Target, 7,8-dihydroneopterin aldolase (Terrabacteria group): MQERDAIHLRGLKFHGYHGVMSEEKVLGQQFIVDVDLYRDLKKPGSSDQVADTINYAEVYQLIKTIVTGEPFHLLERLAEEIAGEILNGFSCEAIRVEVHKPQAPIPGIFEDASVEIWREK

Starting design, a 67-residue minibinder: RSERERRREFREAYNEVIRIFRENPEEMEEFREEFQELAEYVEQEELPDALFEAMKEFLREWRRRNQ

Computed backbone of the complex, before any changes:
């Protein structure tokens, strides 16, 4: 058992237009988001009340809005926006955000490209 | 066909379309207009497949015209 309670949302897939290339802004591509939301879960675990926890359906919708909305140039910026909005809007003490861009138009052969950040209130 | 193979095929098409658009900006603008119109009627979750099909059709037509 880990020392830190968390809610995990993994593999959230969206079509977005983030990138520096004009062609990316026209075509778009898949972005995959993973978030780990850290907070004490004892209360919701005993109360069984949605009001006592982080509503992960609302978190999903926020991430969708960000990723499918106004494009950013950098994955780092996109990840920062996601982390900031979640920390400001939900009762989460810390967050890990990873944003994947598996179809990034980089010369070469690779499976994935991603940025991972950790942020605390 | 496997999910890994499908992802590779998408990326190959994506990179080729990008290369063509860099050399032919008018093709990019035409594609943008057509795809944006299509995208208005496609759910977010289906946009990747719609894009893949649009890119394959574009490449098929491009290759035919430039033989």

The site spanned the target's strand residues His15 and Gln29, a helix from Ser22 to Leu27, and a loop from Pro102 to Glu111. Binder helix 1 lay against that loop and target Leu27, helix 2 met target Val26, and helix 3 reached target His15, Lys64 and Thr68. All structures and binding outcomes here were computed predictions, and none was measured.

Predicted binding improved after p.Ala39Arg. Alanine, in binder helix 2, had made no steady target contact, whereas the longer arginine rested against target Tyr17 and hydrogen-bonded to it. That reach probably outweighed the contacts lost along helix 1. The mutation was kept.

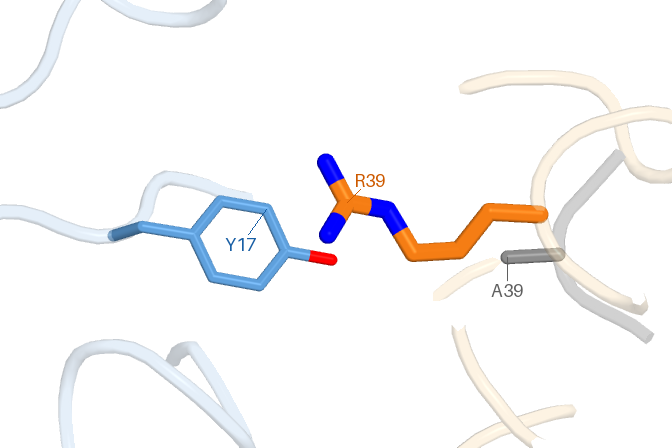
p.Ala39Arg beside target Tyr17, with the old side chain gray, the new one orange and the target's residues blue. Dashes in these pictures mark polar contacts in a single prediction; the text follows the consensus of the predictions, so the two can differ.

Introducing p.Phe10His, p.Tyr14Gln, p.Met28Asn and p.Pro48Gln greatly decreased predicted affinity. In binder helix 1, Gln14 lost tyrosine's contacts with target Leu27, Gly28 and Gln29, while His10 still touched target Gln103. In helix 2, Asn28 only grazed the target helix that methionine had covered. Lost nonpolar contact may have outweighed the new hydrogen bonds from binder Gln48 to target His15 and Gln103. The candidate was dropped.

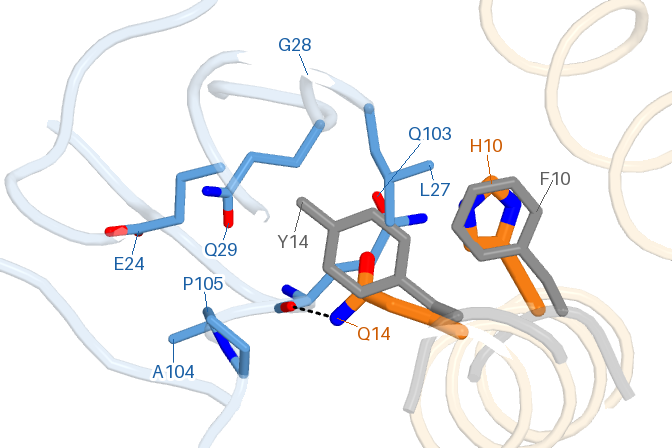
p.Tyr14Gln and p.Phe10His with target Leu27, Gly28, Gln29 and Gln103.

By the model's reckoning, the p.Phe31Tyr variant was a far weaker binder than the best design so far. The helix 2 phenylalanine had leaned on target Leu27. A hydroxyl may suit that nonpolar spot poorly, but the candidate could not be placed reliably enough to show a cause. Phe31 stayed.

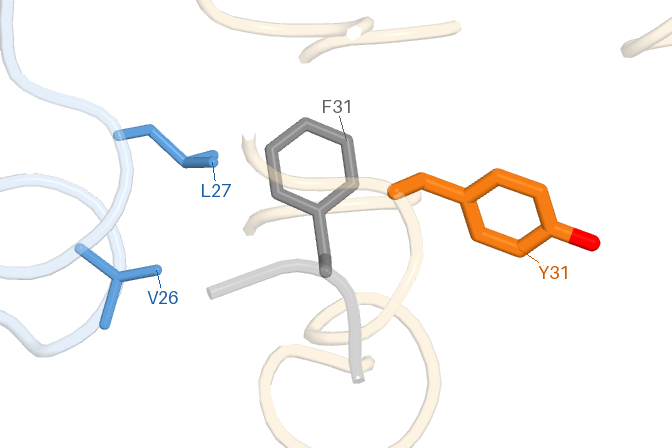
p.Phe31Tyr near target Val26 and Leu27.

For this binder, p.Arg11Gln, p.Phe35His, p.Pro48Thr and p.Asp49Glu together helped modelled binding. Binder Gln11 exchanged arginine's hydrogen bond to the target backbone at Phe110 for one at Ala104. In helix 2, His35 hydrogen-bonded to target Tyr17 and the backbone of Val26 and Leu27, all scarcely reached by phenylalanine. In helix 3, Thr48 hydrogen-bonded to target His15, which proline had merely touched, and position 49 still had no steady contact. All four were carried forward, with credit shared.

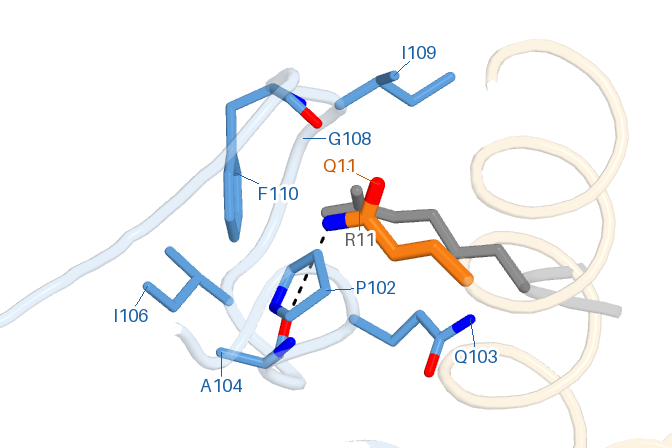
p.Arg11Gln with target Gln103, Ala104 and Phe110.

The mutation p.Gln44Asn was expected to weaken binding. Glutamine, in binder helix 3, had hydrogen-bonded to the backbone of target His15 and touched Lys64 and Thr68. Asparagine only rested against target Phe14 and His15, suggesting that the shorter amide fell short in this arrangement. It was set aside.

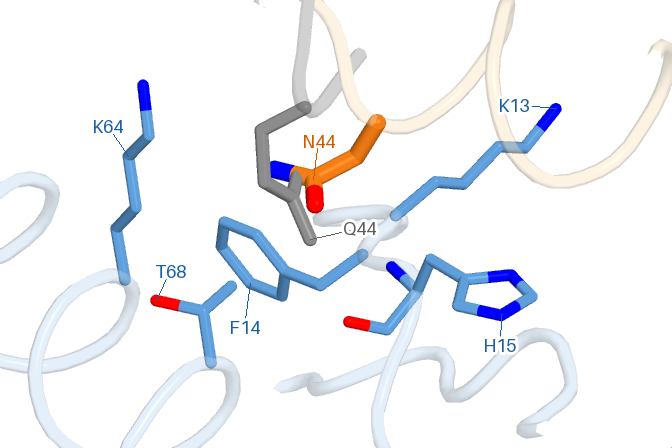
p.Gln44Asn with target Phe14, His15, Lys64 and Thr68.

Under p.Gln11Phe, p.Ile18Leu, p.Phe21Tyr and p.Leu51Phe, computed binding was far worse. No trustworthy placement emerged, so the cause stayed open. The candidate removed the amide that had bonded to target Ala104 and altered side chains facing target Pro105, Leu27 and His15. None of it was kept.

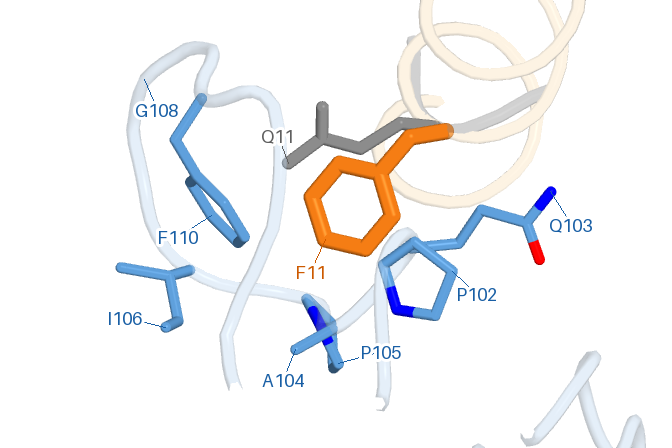
p.Gln11Phe, laid onto the earlier design's pose, with target Gln103, Ala104 and Phe110.

Predicted binding fell sharply after p.Tyr14Trp. Tryptophan retained the hydrogen bond to the backbone of target Gly28 but lost the one to Gln29, along with contact with Pro105. The binder shifted, and its Arg4 lost a salt bridge to target Glu111. The larger ring probably did not fit, and it was dropped.

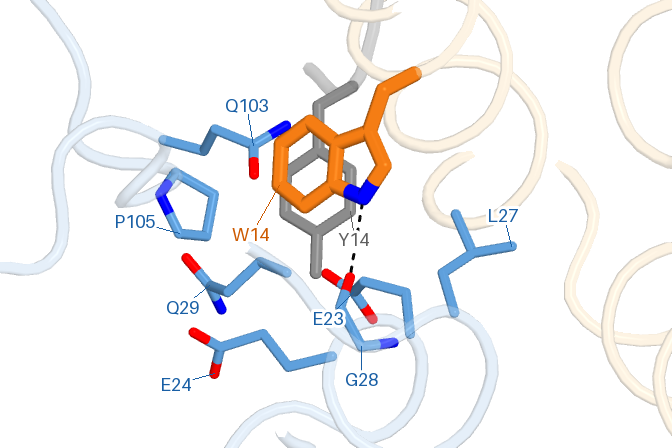
p.Tyr14Trp among target Leu27, Gly28, Gln29 and Pro105.

Introducing p.Arg6Leu, p.Tyr14Gln, p.Arg32Lys and p.Arg39Lys greatly decreased modelled affinity. Binder Gln14 still bonded to target Gly28 but no longer covered Leu27 or Pro105, and binder Lys39 lacked arginine's hydrogen bond to target Tyr17. Either loss could have mattered. Binder position 32 still touched target Val26, and position 6 stayed off the interface. The candidate was discarded.

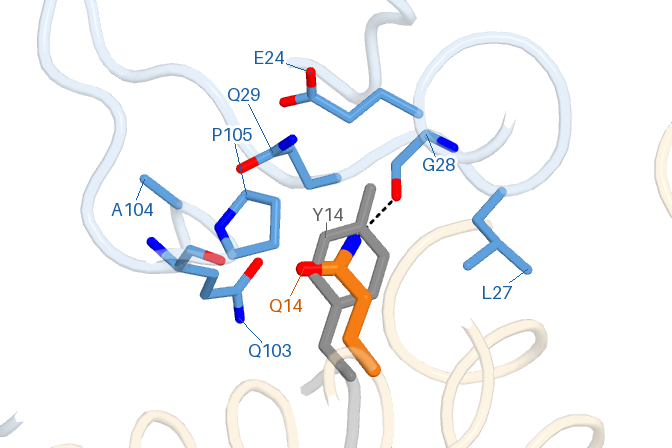
p.Tyr14Gln with target Leu27, Gly28, Gln29 and Pro105.

By the model's reckoning, the p.Thr48Leu variant bound far more weakly than the best design so far. Leucine touched target His15 without threonine's hydrogen bonds. The binder moved, and helix 1 lost contacts with target Phe110 and Glu111. The small, polar Thr48 seemed to help position the whole binder, and it was retained.

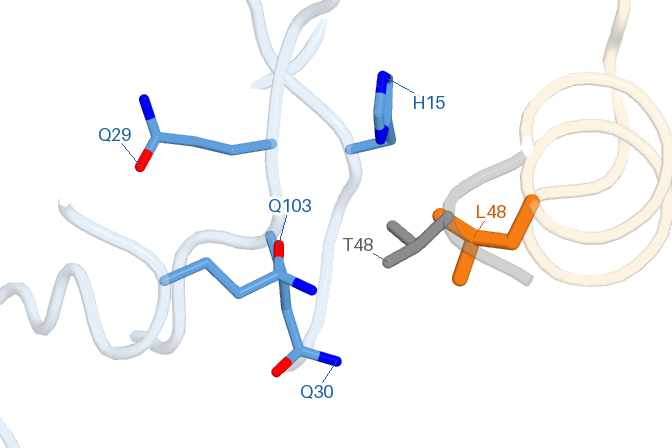
p.Thr48Leu beside target His15, Gln29 and Gln30.

Together, p.Arg7Asn, p.Tyr14Met and p.Leu51Ala helped predicted binding. In helix 1, Asn7 removed a positive charge near target Lys13, plausibly easing repulsion, and hydrogen-bonded to target Gln103. Binder Met14 gave up tyrosine's hydrogen bonds but laid its flexible, nonpolar chain against target Glu24, Leu27 and Pro105. In helix 3, Ala51 only brushed target His15 and Leu27, where leucine had nestled. Binder Gln11 also gained a hydrogen bond to the backbone of target Ile106. No single mutation could be credited, and all three were kept.

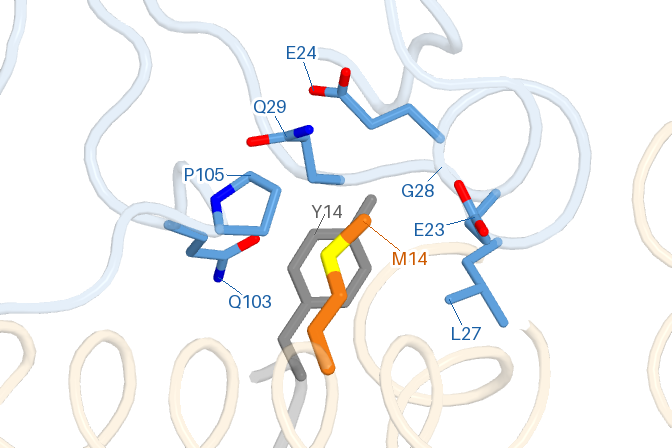
p.Tyr14Met among target Glu24, Leu27 and Pro105.

The combination of p.Phe10Leu, p.Met14Tyr and p.Arg22Val, all in helix 1, was expected to weaken binding severely. Tyrosine recovered its hydrogen bonds but did not reach target Pro105. Binder Leu10 lost touch with target Gln29, and Val22 could not keep arginine's salt bridge to target Glu23. Binder Glu3 and Asn7 also lost polar links to target Lys13 and Gln103, respectively. The losses probably added up, and the candidate was dropped.

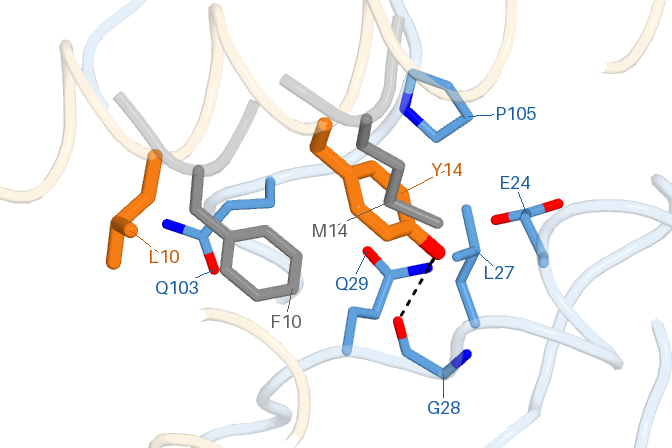
p.Met14Tyr and p.Phe10Leu with target Leu27, Gln29, Gln103 and Pro105.

Under p.Gln44Asn, now tried on the design carrying Asn7, Met14 and Ala51, computed binding was better. This time asparagine held the hydrogen bond to the backbone of target His15 and the contact with Thr68, though not with Lys64. The intervening mutations may have seated helix 3 so that the shorter amide could reach, although the contacts did not explain its advantage over glutamine. It was kept.

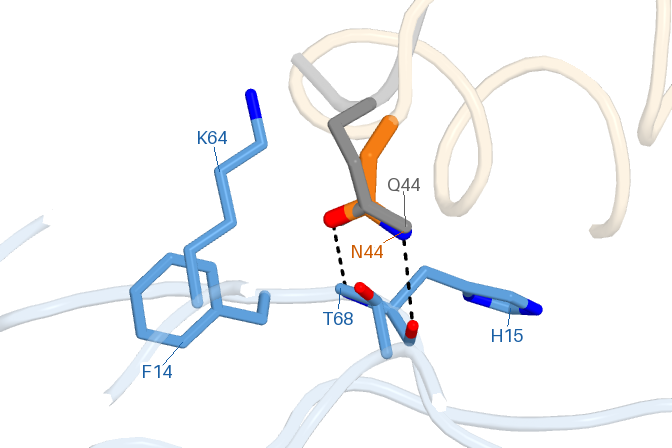
p.Gln44Asn beside target His15, Lys64 and Thr68.

Predicted binding was essentially unchanged after p.Asn15Leu. In helix 1, leucine extended asparagine's contact with target Pro105 to Ile106 and Pro107. Meanwhile, binder Gln11 swapped a backbone partner, target Ala104, for Gly108, and binder Ile18 lost target Met21. Gains and losses may have cancelled. Asn15 stayed.

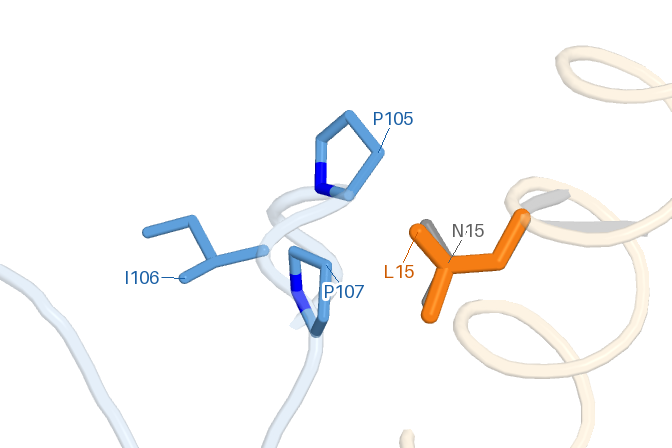
p.Asn15Leu with target Pro105, Ile106 and Pro107.

Introducing p.Arg8Trp left modelled affinity about the same. The helix 1 arginine had skimmed target Ile109, while tryptophan hydrogen-bonded to the backbone of target Phe110. Such a bond at the rim may merely replace one to water. It was not adopted.

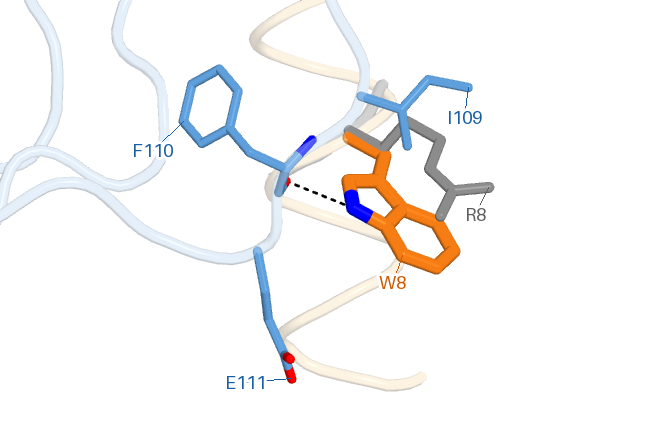
p.Arg8Trp near target Ile109, Phe110 and Glu111.

The candidate with p.Asn15Leu, p.Arg32Lys and p.Glu57Lys was, by the model's reckoning, about as good a binder as the best design so far. Binder Leu15 again spread along target Pro105 to Pro107, Lys32 met target Val26 as arginine had, and the charge reversal in helix 3 made no steady contact. None was carried forward.

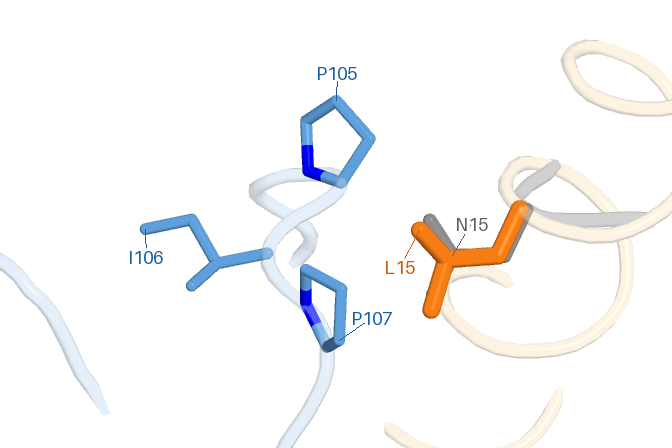
p.Asn15Leu beside target Pro105, Ile106 and Pro107.

For this binder, p.Gln11Ile strongly hindered predicted binding. Isoleucine still touched target Gln103 but lost Phe110 and, lacking an amide, the hydrogen bonds to the backbone of Ala104 and Ile106. The distant salt bridge from binder Glu45 to target Lys64 also disappeared, suggesting that Gln11 steadied more than its own surroundings. Glutamine was retained.

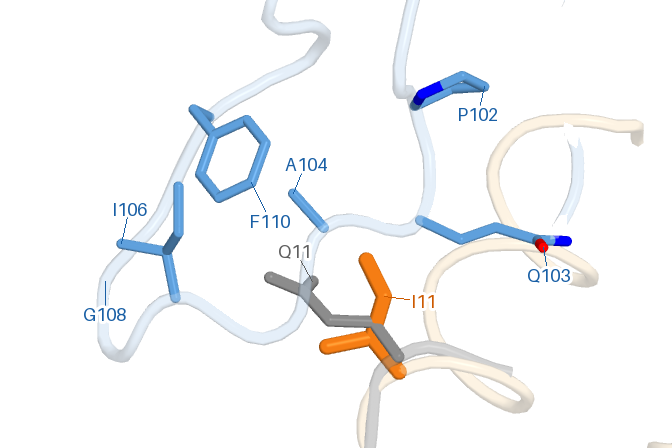
p.Gln11Ile with target Gln103, Ala104, Ile106 and Phe110.

The best design overall carried p.Arg7Asn, p.Arg11Gln, p.Tyr14Met, p.Phe35His, p.Ala39Arg, p.Gln44Asn, p.Pro48Thr, p.Asp49Glu and p.Leu51Ala. It was predicted to bind far better than the start, with a confidently modelled interface.

Final design: RSERERNREFQEAMNEVIRIFRENPEEMEEFREEHQELREYVENEELTEAAFEAMKEFLREWRRRNQ

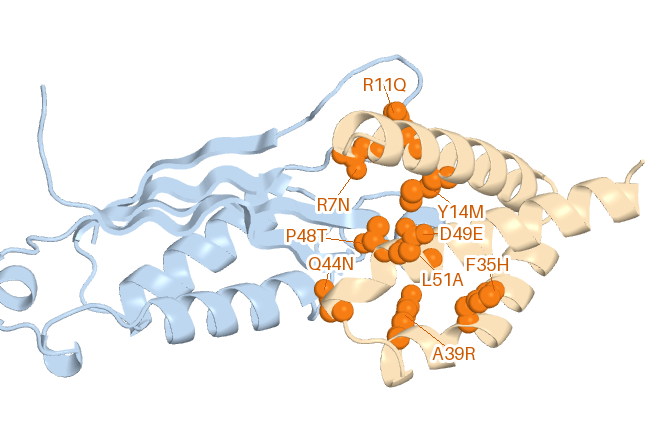
The final complex, with the target pale blue, the binder pale orange and side chains that differ from the start as orange spheres.

The predictions favored nonpolar cover over target Val26, Leu27 and Pro105, supplied by binder Met14, Val17, Ile18, Phe21, Met28 and Phe31. Around it, they favored hydrogen-bonding side chains of suitable reach: binder Gln11 to the target's loop backbone, Arg39 to target Tyr17, and Thr48 and an amide at 44 to target His15. The preferred length of that amide depended on the rest of the binder. The favored design also had neutral Asn7 where a like charge had approached target Lys13, and paired binder Glu3, Arg4, Arg22 and Glu45 with target Lys13, Glu111, Glu23 and Lys64, respectively.

The predictions disfavored hydrophobic replacements for binder Gln11 or Thr48, tryptophan at 14 and tyrosine at 31. Glutamine at 14 also fared poorly, though it was only tried alongside other mutations. Extra contacts from binder positions 8 and 15 brought no predicted gain.